Interviewer: An isoleucine lies among charged side chains on a helical surface of Rad50, the DNA double-strand break repair ATPase of Pyrococcus furiosus. That surface is our site, and the target sequence is: MENLRQLKEKLGDKSPEDIKKLLEELETKKTTIEEERNEITQRIGELKNKIGDLKTAIEELKKAKGKCPVCGRELTDEHREELLSKYHLDLNNSKNTLAKLIDRKSELERELRRIDMEIKRLTPLLTVAEQIRSIEEELN

The starting minibinder, 67 residues long, is: SLREEMEKILRAFRSGATAEELRKLVEESYEVYKELVRENPGLAEEYRDEFSQLYAIAQELIEVAEQ

Modelled complex:
Amino acid sequence: MENLRQLKEKLGDKSPEDIKKLLEELETKKTTIEEERNEITQRIGELKNKIGDLKTAIEELKKAKGKCPVCGRELTDEHREELLSKYHLDLNNSKNTLAKLIDRKSELERELRRIDMEIKRLTPLLTVAEQIRSIEEELN
Amino acid sequence: SLREEMEKILRAFRSGATAEELRKLVEESYEVYKELVRENPGLAEEYRDEFSQLYAIAQELIEVAEQ
């Protein structure tokens, strides 16, 4: 914990209003980032489920005989290969999107930690600024 | 750099790497991390945070590769 003299030096000439405004701006930014992180988290879950479903569908299609497990029609070798190609493409695209979303989520969590550190830094400075203001008001 | 190591892991995942292959890339990234800390001890905390982030991402990708 920093002593009062160190806090006064770090405060400089900032008013309580200056610090309150900075804290409000950080809280608004934090909320926006939390909302994006939550949306990405939901999307990641959906993609993980889709990837699992695609892997299962691919394996079932490889083993299928006679009837297509998707449409119920006659499954020729050409139709099987065509469907497998489409499923593998969708699987690859889903993996690409998943990797990008996981990376983005990690970036947002890093930014949230940076914001929380700044809030932690500013909170004691607000207390000092309010104490100085109170003392100045009593001297008047 | 650890950013380059993360990009290698992401690329491998997209290319269909197995969980074992992804784990090998994580081990290689750890060696890069240790070298970076040795070369720049004053940045050790920053490199540790970067590697922890890489590790968390890689574990999510490994879980998907194993399902």

How do they meet?

Designer: The binder's first helix rests along target residues Lys95 to Asp103, while its third covers that isoleucine, Ile102, and reaches the target's Lys48 and Lys55. All structures and outcomes here are computed, not measured.

Interviewer: What does Glu60→Phe do in the binder's third helix?

Designer: It is predicted to be strongly deleterious. Glutamate forms salt bridges with target Lys48 and Lys105, and with phenylalanine there is no reliable binding pose. Those lysines probably need a negative partner.

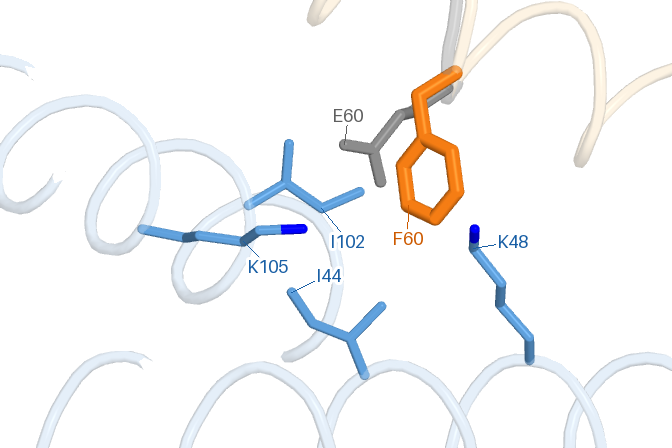
Glu60→Phe overlaid on the earlier pose, with the old side chain gray, the new one orange, and target Ile44, Lys48, Ile102 and Lys105 blue. Each close-up shows one of several predicted models, with close polar atoms joined by dashes; only those that persist from model to model count as bonds in the text.

Interviewer: And Leu10→Met, in the first helix?

Designer: The prediction is neutral, so leucine stays. Both side chains rest against target Ala99 and Asp103, suggesting that a similarly sized hydrophobic residue can do the same job.

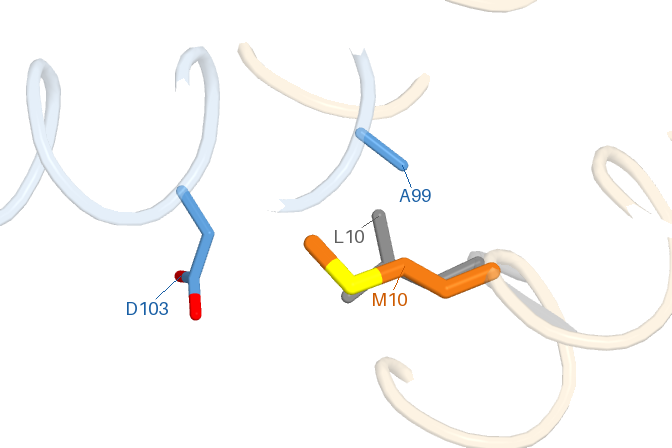
Leu10→Met beside target Ala99 and Asp103.

Interviewer: What about Glu50→Asp, in the third helix?

Designer: This is expected to be a much stronger binder, and it becomes the best design so far. Glutamate has no lasting target contact, and the shorter aspartate only grazes target Arg110. The charges are complementary, but so faint a contact doesn't explain so large a gain.

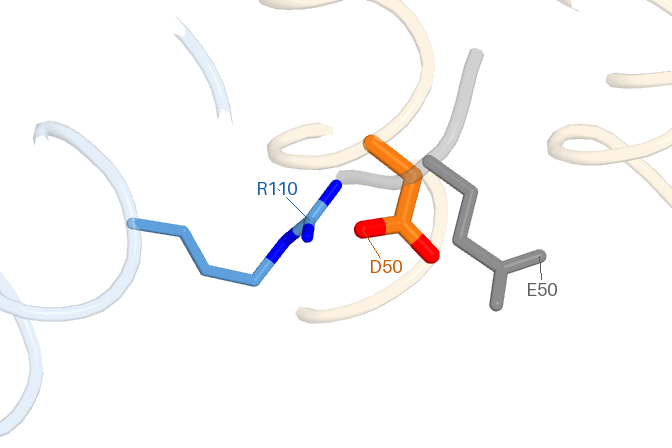
Glu50→Asp near target Arg110.

Interviewer: With Asp50 carried forward, how does Phe13→Leu fare?

Designer: Predicted binding is far weaker. The ring extends from the first helix against target Lys95 and Leu98, and with leucine the binder finds no convincing placement. The smaller side chain may fail to cover that patch.

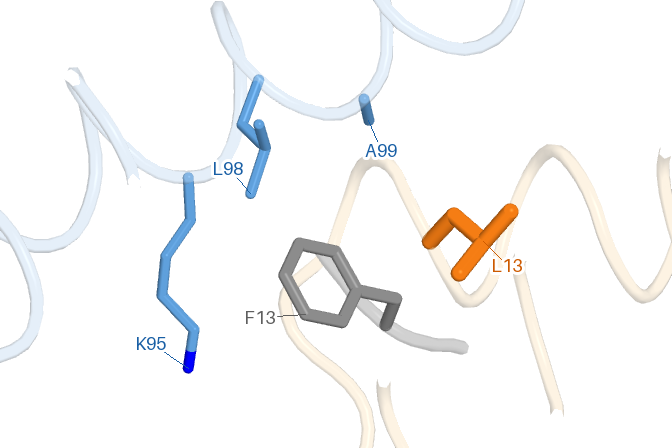
Phe13→Leu overlaid on the earlier pose, with target Lys95, Leu98 and Ala99.

Interviewer: What if Leu10→Thr and Leu61→Arg come together?

Designer: The pair is predicted to be highly deleterious. Leu10 lies against target Ala99 and Asp103, and Leu61, in the third helix, brushes target Ile102. The variant has no dependable pose. Both changes make hydrophobic positions more polar, but this trial cannot separate their effects.

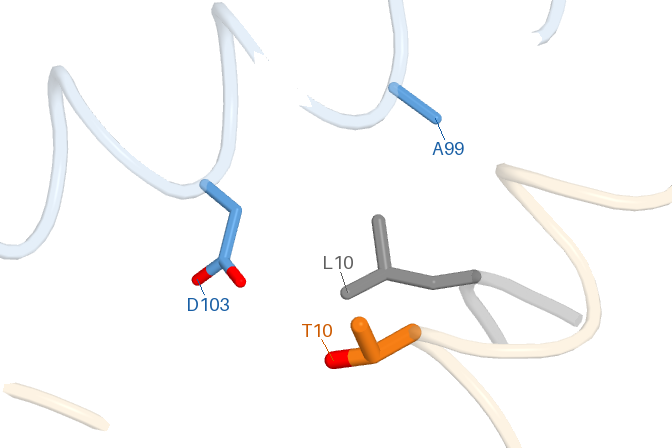
Leu10→Thr overlaid on the earlier pose, with target Ala99 and Asp103.

Interviewer: And Ala65→Tyr, near the third helix's end?

Designer: A far weaker binder is expected. Alanine only skims target Lys55, and tyrosine leaves the pose uncertain. There may be no room for a ring, though the contacts don't establish that.

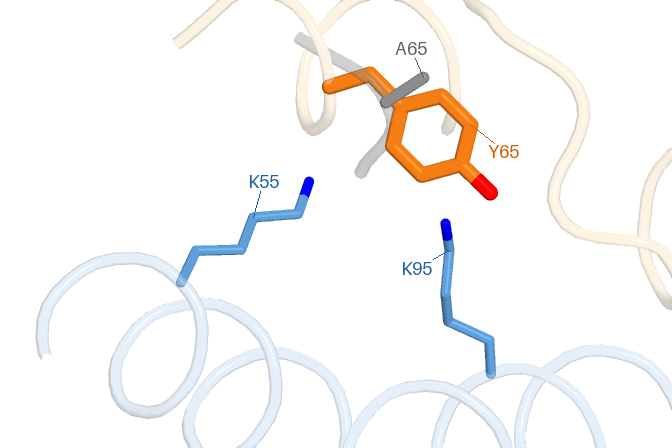
Ala65→Tyr overlaid on the earlier pose, with target Lys55 and Lys95.

Interviewer: What does Leu10→Ala do?

Designer: It is strongly deleterious in the prediction. Leucine's packing against target Ala99 and Asp103 disappears, with no steady contact in its place. A methyl group is probably too short to span the gap.

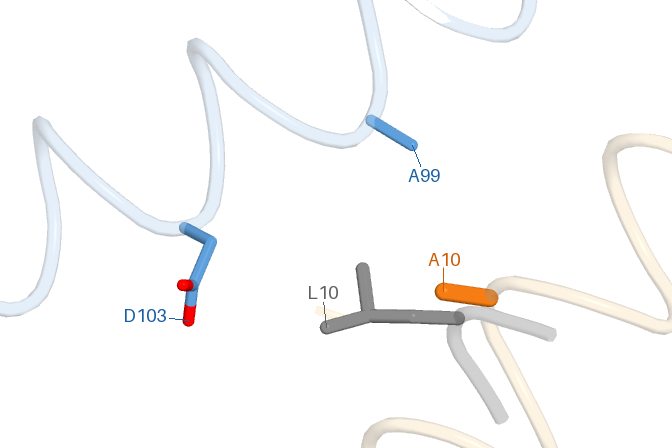
Leu10→Ala opposite target Ala99 and Asp103.

Interviewer: How about Leu61→Lys?

Designer: That is expected to bind far more weakly. Leucine makes only glancing contact with target Ile102, yet the lysine variant cannot be placed with confidence. A positive charge may suit this hydrophobic spot poorly, which would also fit the trial containing Arg61.

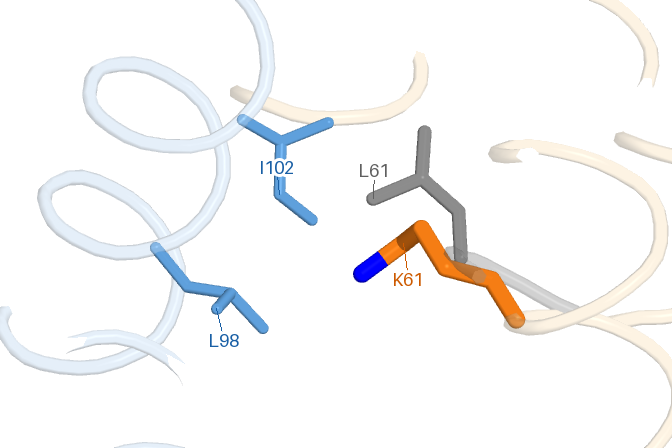
Leu61→Lys overlaid on the earlier pose, with target Leu98 and Ile102.

Interviewer: And Glu60→Trp?

Designer: The predicted effect is severely deleterious. In the best design so far, glutamate pairs with target Lys48 and Lys105 and leans on Ile102. Tryptophan, like phenylalanine, yields no trustworthy pose. Lost charge, added bulk or both could be responsible.

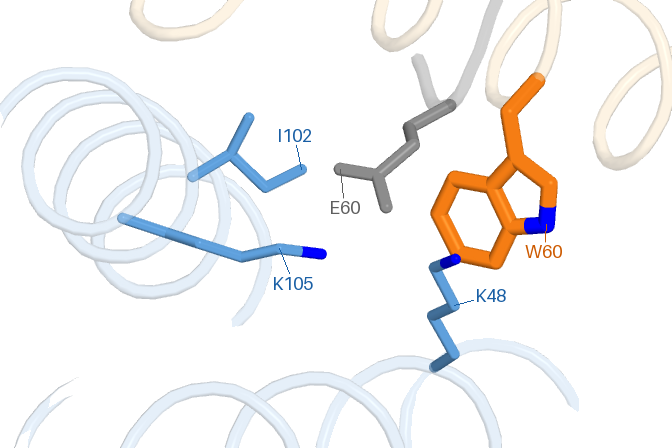
Glu60→Trp overlaid on the earlier pose, with target Lys48, Ile102 and Lys105.

Interviewer: What happens with Met6→Lys, in the first helix?

Designer: It is predicted to be beneficial and is carried forward. Methionine hardly reaches target Asp103, whereas lysine forms salt bridges with Asp103 and Glu107, a likely source of the gain. Elsewhere, binder Phe13 gains packing against target Ala99 and binder Asp49 pairs with target Arg110 and Arg113, while binder Arg3 loses its bridge to Asp103.

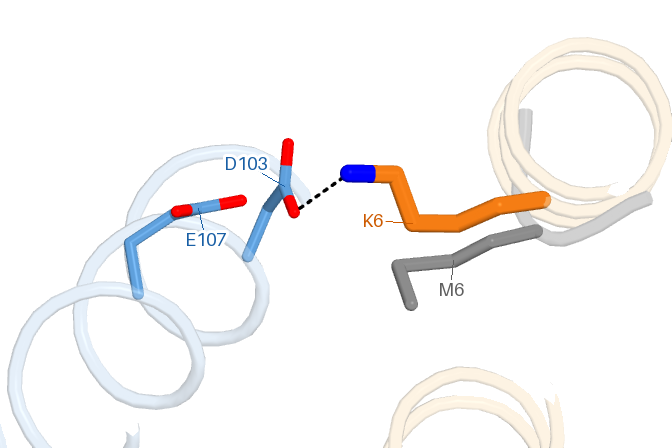
Met6→Lys beside target Asp103 and Glu107.

Interviewer: From there, what about Lys6→Phe?

Designer: The variant is expected to be a much weaker binder, so lysine stays. The ring meets target Ser106 but gives up the bridges to Asp103 and Glu107. Other contacts shift, with binder Arg3 regaining Asp103, yet they apparently cannot replace a positive charge at position 6.

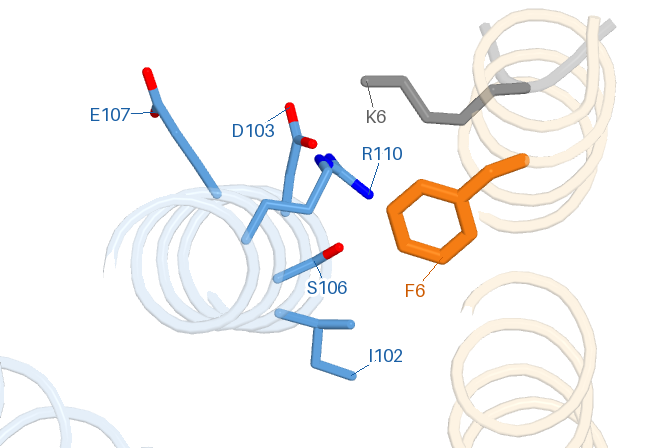
Lys6→Phe with target Ile102, Asp103, Ser106, Glu107 and Arg110.

Interviewer: What do Gln53→Leu and Ile57→Leu do together in the third helix?

Designer: They are predicted to be beneficial, and both join the best design so far. Position 53 trades hydrogen bonds with target Ser106 and Arg110 for packing against Arg110 and Arg113, whose long side chains offer nonpolar surface. Position 57 keeps target Ile102 but leaves Ser106. Binder Leu61 also settles against Ile102, while binder Asp49 and Ser52 hydrogen-bond to Arg113 as Asp49 loses its salt bridges. Better packing may explain the gain, but neither change can be credited alone.

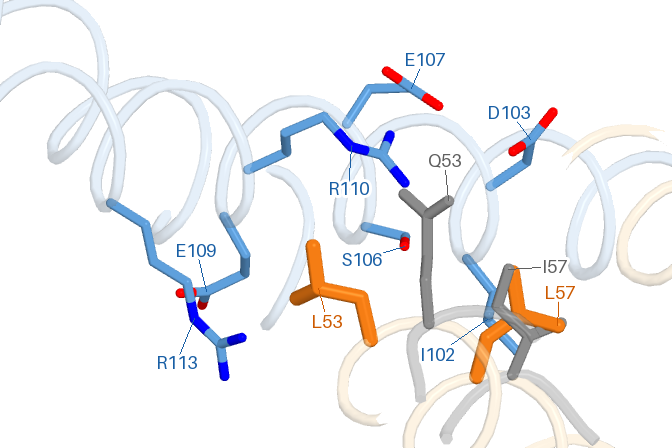
Gln53→Leu and Ile57→Leu with target residues including Ile102, Ser106, Arg110 and Arg113.

Interviewer: And then Leu53→Phe?

Designer: It is predicted to be neutral, and leucine remains. The ring keeps target Arg110 and Arg113 and adds Glu109. Binder Asp49 regains a bridge to Arg113, but the hydrogen bonds from Asp49 and Ser52 go, so the effects may cancel.

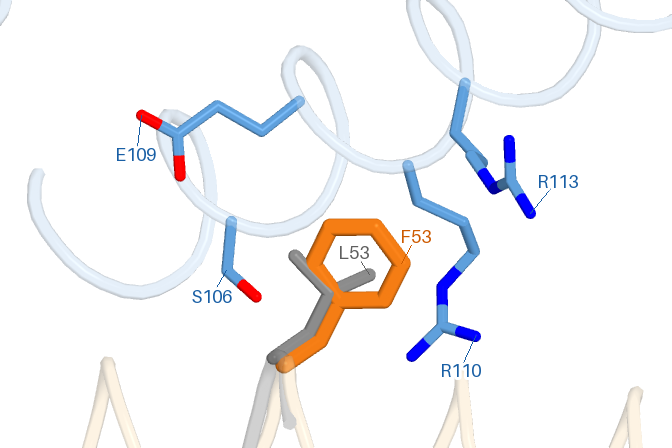
Leu53→Phe with target Ser106, Glu109, Arg110 and Arg113.

Interviewer: How does Leu10→Tyr fare?

Designer: Much weaker binding is expected. Tyrosine retains the packing against target Ala99 and Asp103 and adds a hydrogen bond to the latter's backbone. However, binder Lys6 loses target Glu107, and binder Asp49 and Ser52 lose their hydrogen bonds to target Arg113. The larger ring may push the interface out of alignment.

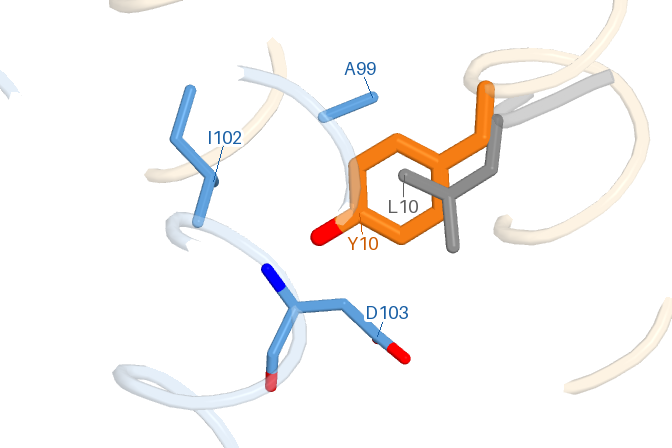
Leu10→Tyr with target Ala99, Ile102 and Asp103.

Interviewer: What about Leu57→Phe?

Designer: That is predicted to be deleterious. The ring spreads beyond target Ile102 to Asp103 and Ser106, and binder Lys6 gains a hydrogen bond to Ser106, but binder Arg14 comes away from target Asn96 and Ala99. Extra bulk here seems to cost packing elsewhere.

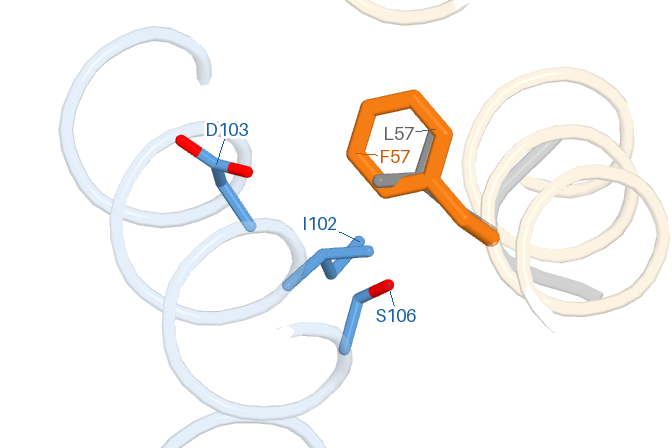
Leu57→Phe with target Ile102, Asp103 and Ser106.

Interviewer: And Asp49→Gly, in the third helix?

Designer: The computed effect is neutral, so aspartate stays. The hydrogen bond to target Arg113 involves backbone and survives. Binder Glu46 and Asp50 gain bridges to target Arg110 and Arg113 respectively, perhaps offsetting the contacts that binder Ser52 and Leu53 lose with Arg113.

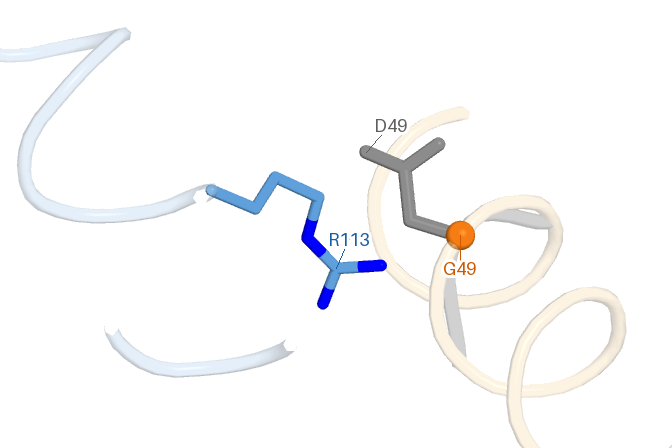
Asp49→Gly beside target Arg113.

Interviewer: Which design is best overall?

Designer: The one carrying Met6→Lys, Glu50→Asp, Gln53→Leu and Ile57→Leu. It is expected to be a far stronger binder than the start, with a confidently predicted interface. Its sequence is: SLREEKEKILRAFRSGATAEELRKLVEESYEVYKELVRENPGLAEEYRDDFSLLYALAQELIEVAEQ

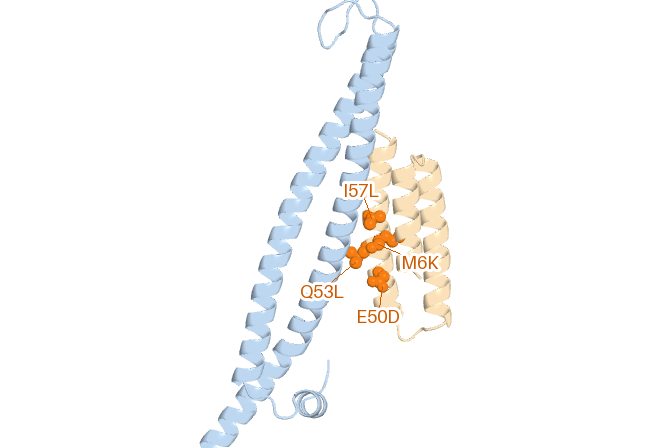
The final complex, with the target pale blue, the binder pale orange and the side chains that differ from the start as orange spheres.

Interviewer: So what does this target want from a binder?

Designer: The predictions favor a closely fitted hydrophobic center. On the binder, that means leucine or methionine at 10 against target Ala99 and Asp103, phenylalanine at 13 against target Lys95 and Ala99, and leucines at 57 and 61 over target Ile102. Leucine or phenylalanine at 53 can lie along the target's arginines.

Around that center, they favor matched charges: binder Lys6 for target Asp103 and Glu107, binder Glu60 for target Lys48 and Lys105, and binder Asp50, which bridges to target Arg110 in the final design. They argue against aromatic rings at 6, 10, 57, 60 and 65, smaller side chains at 10 and 13, and positive charge at 61.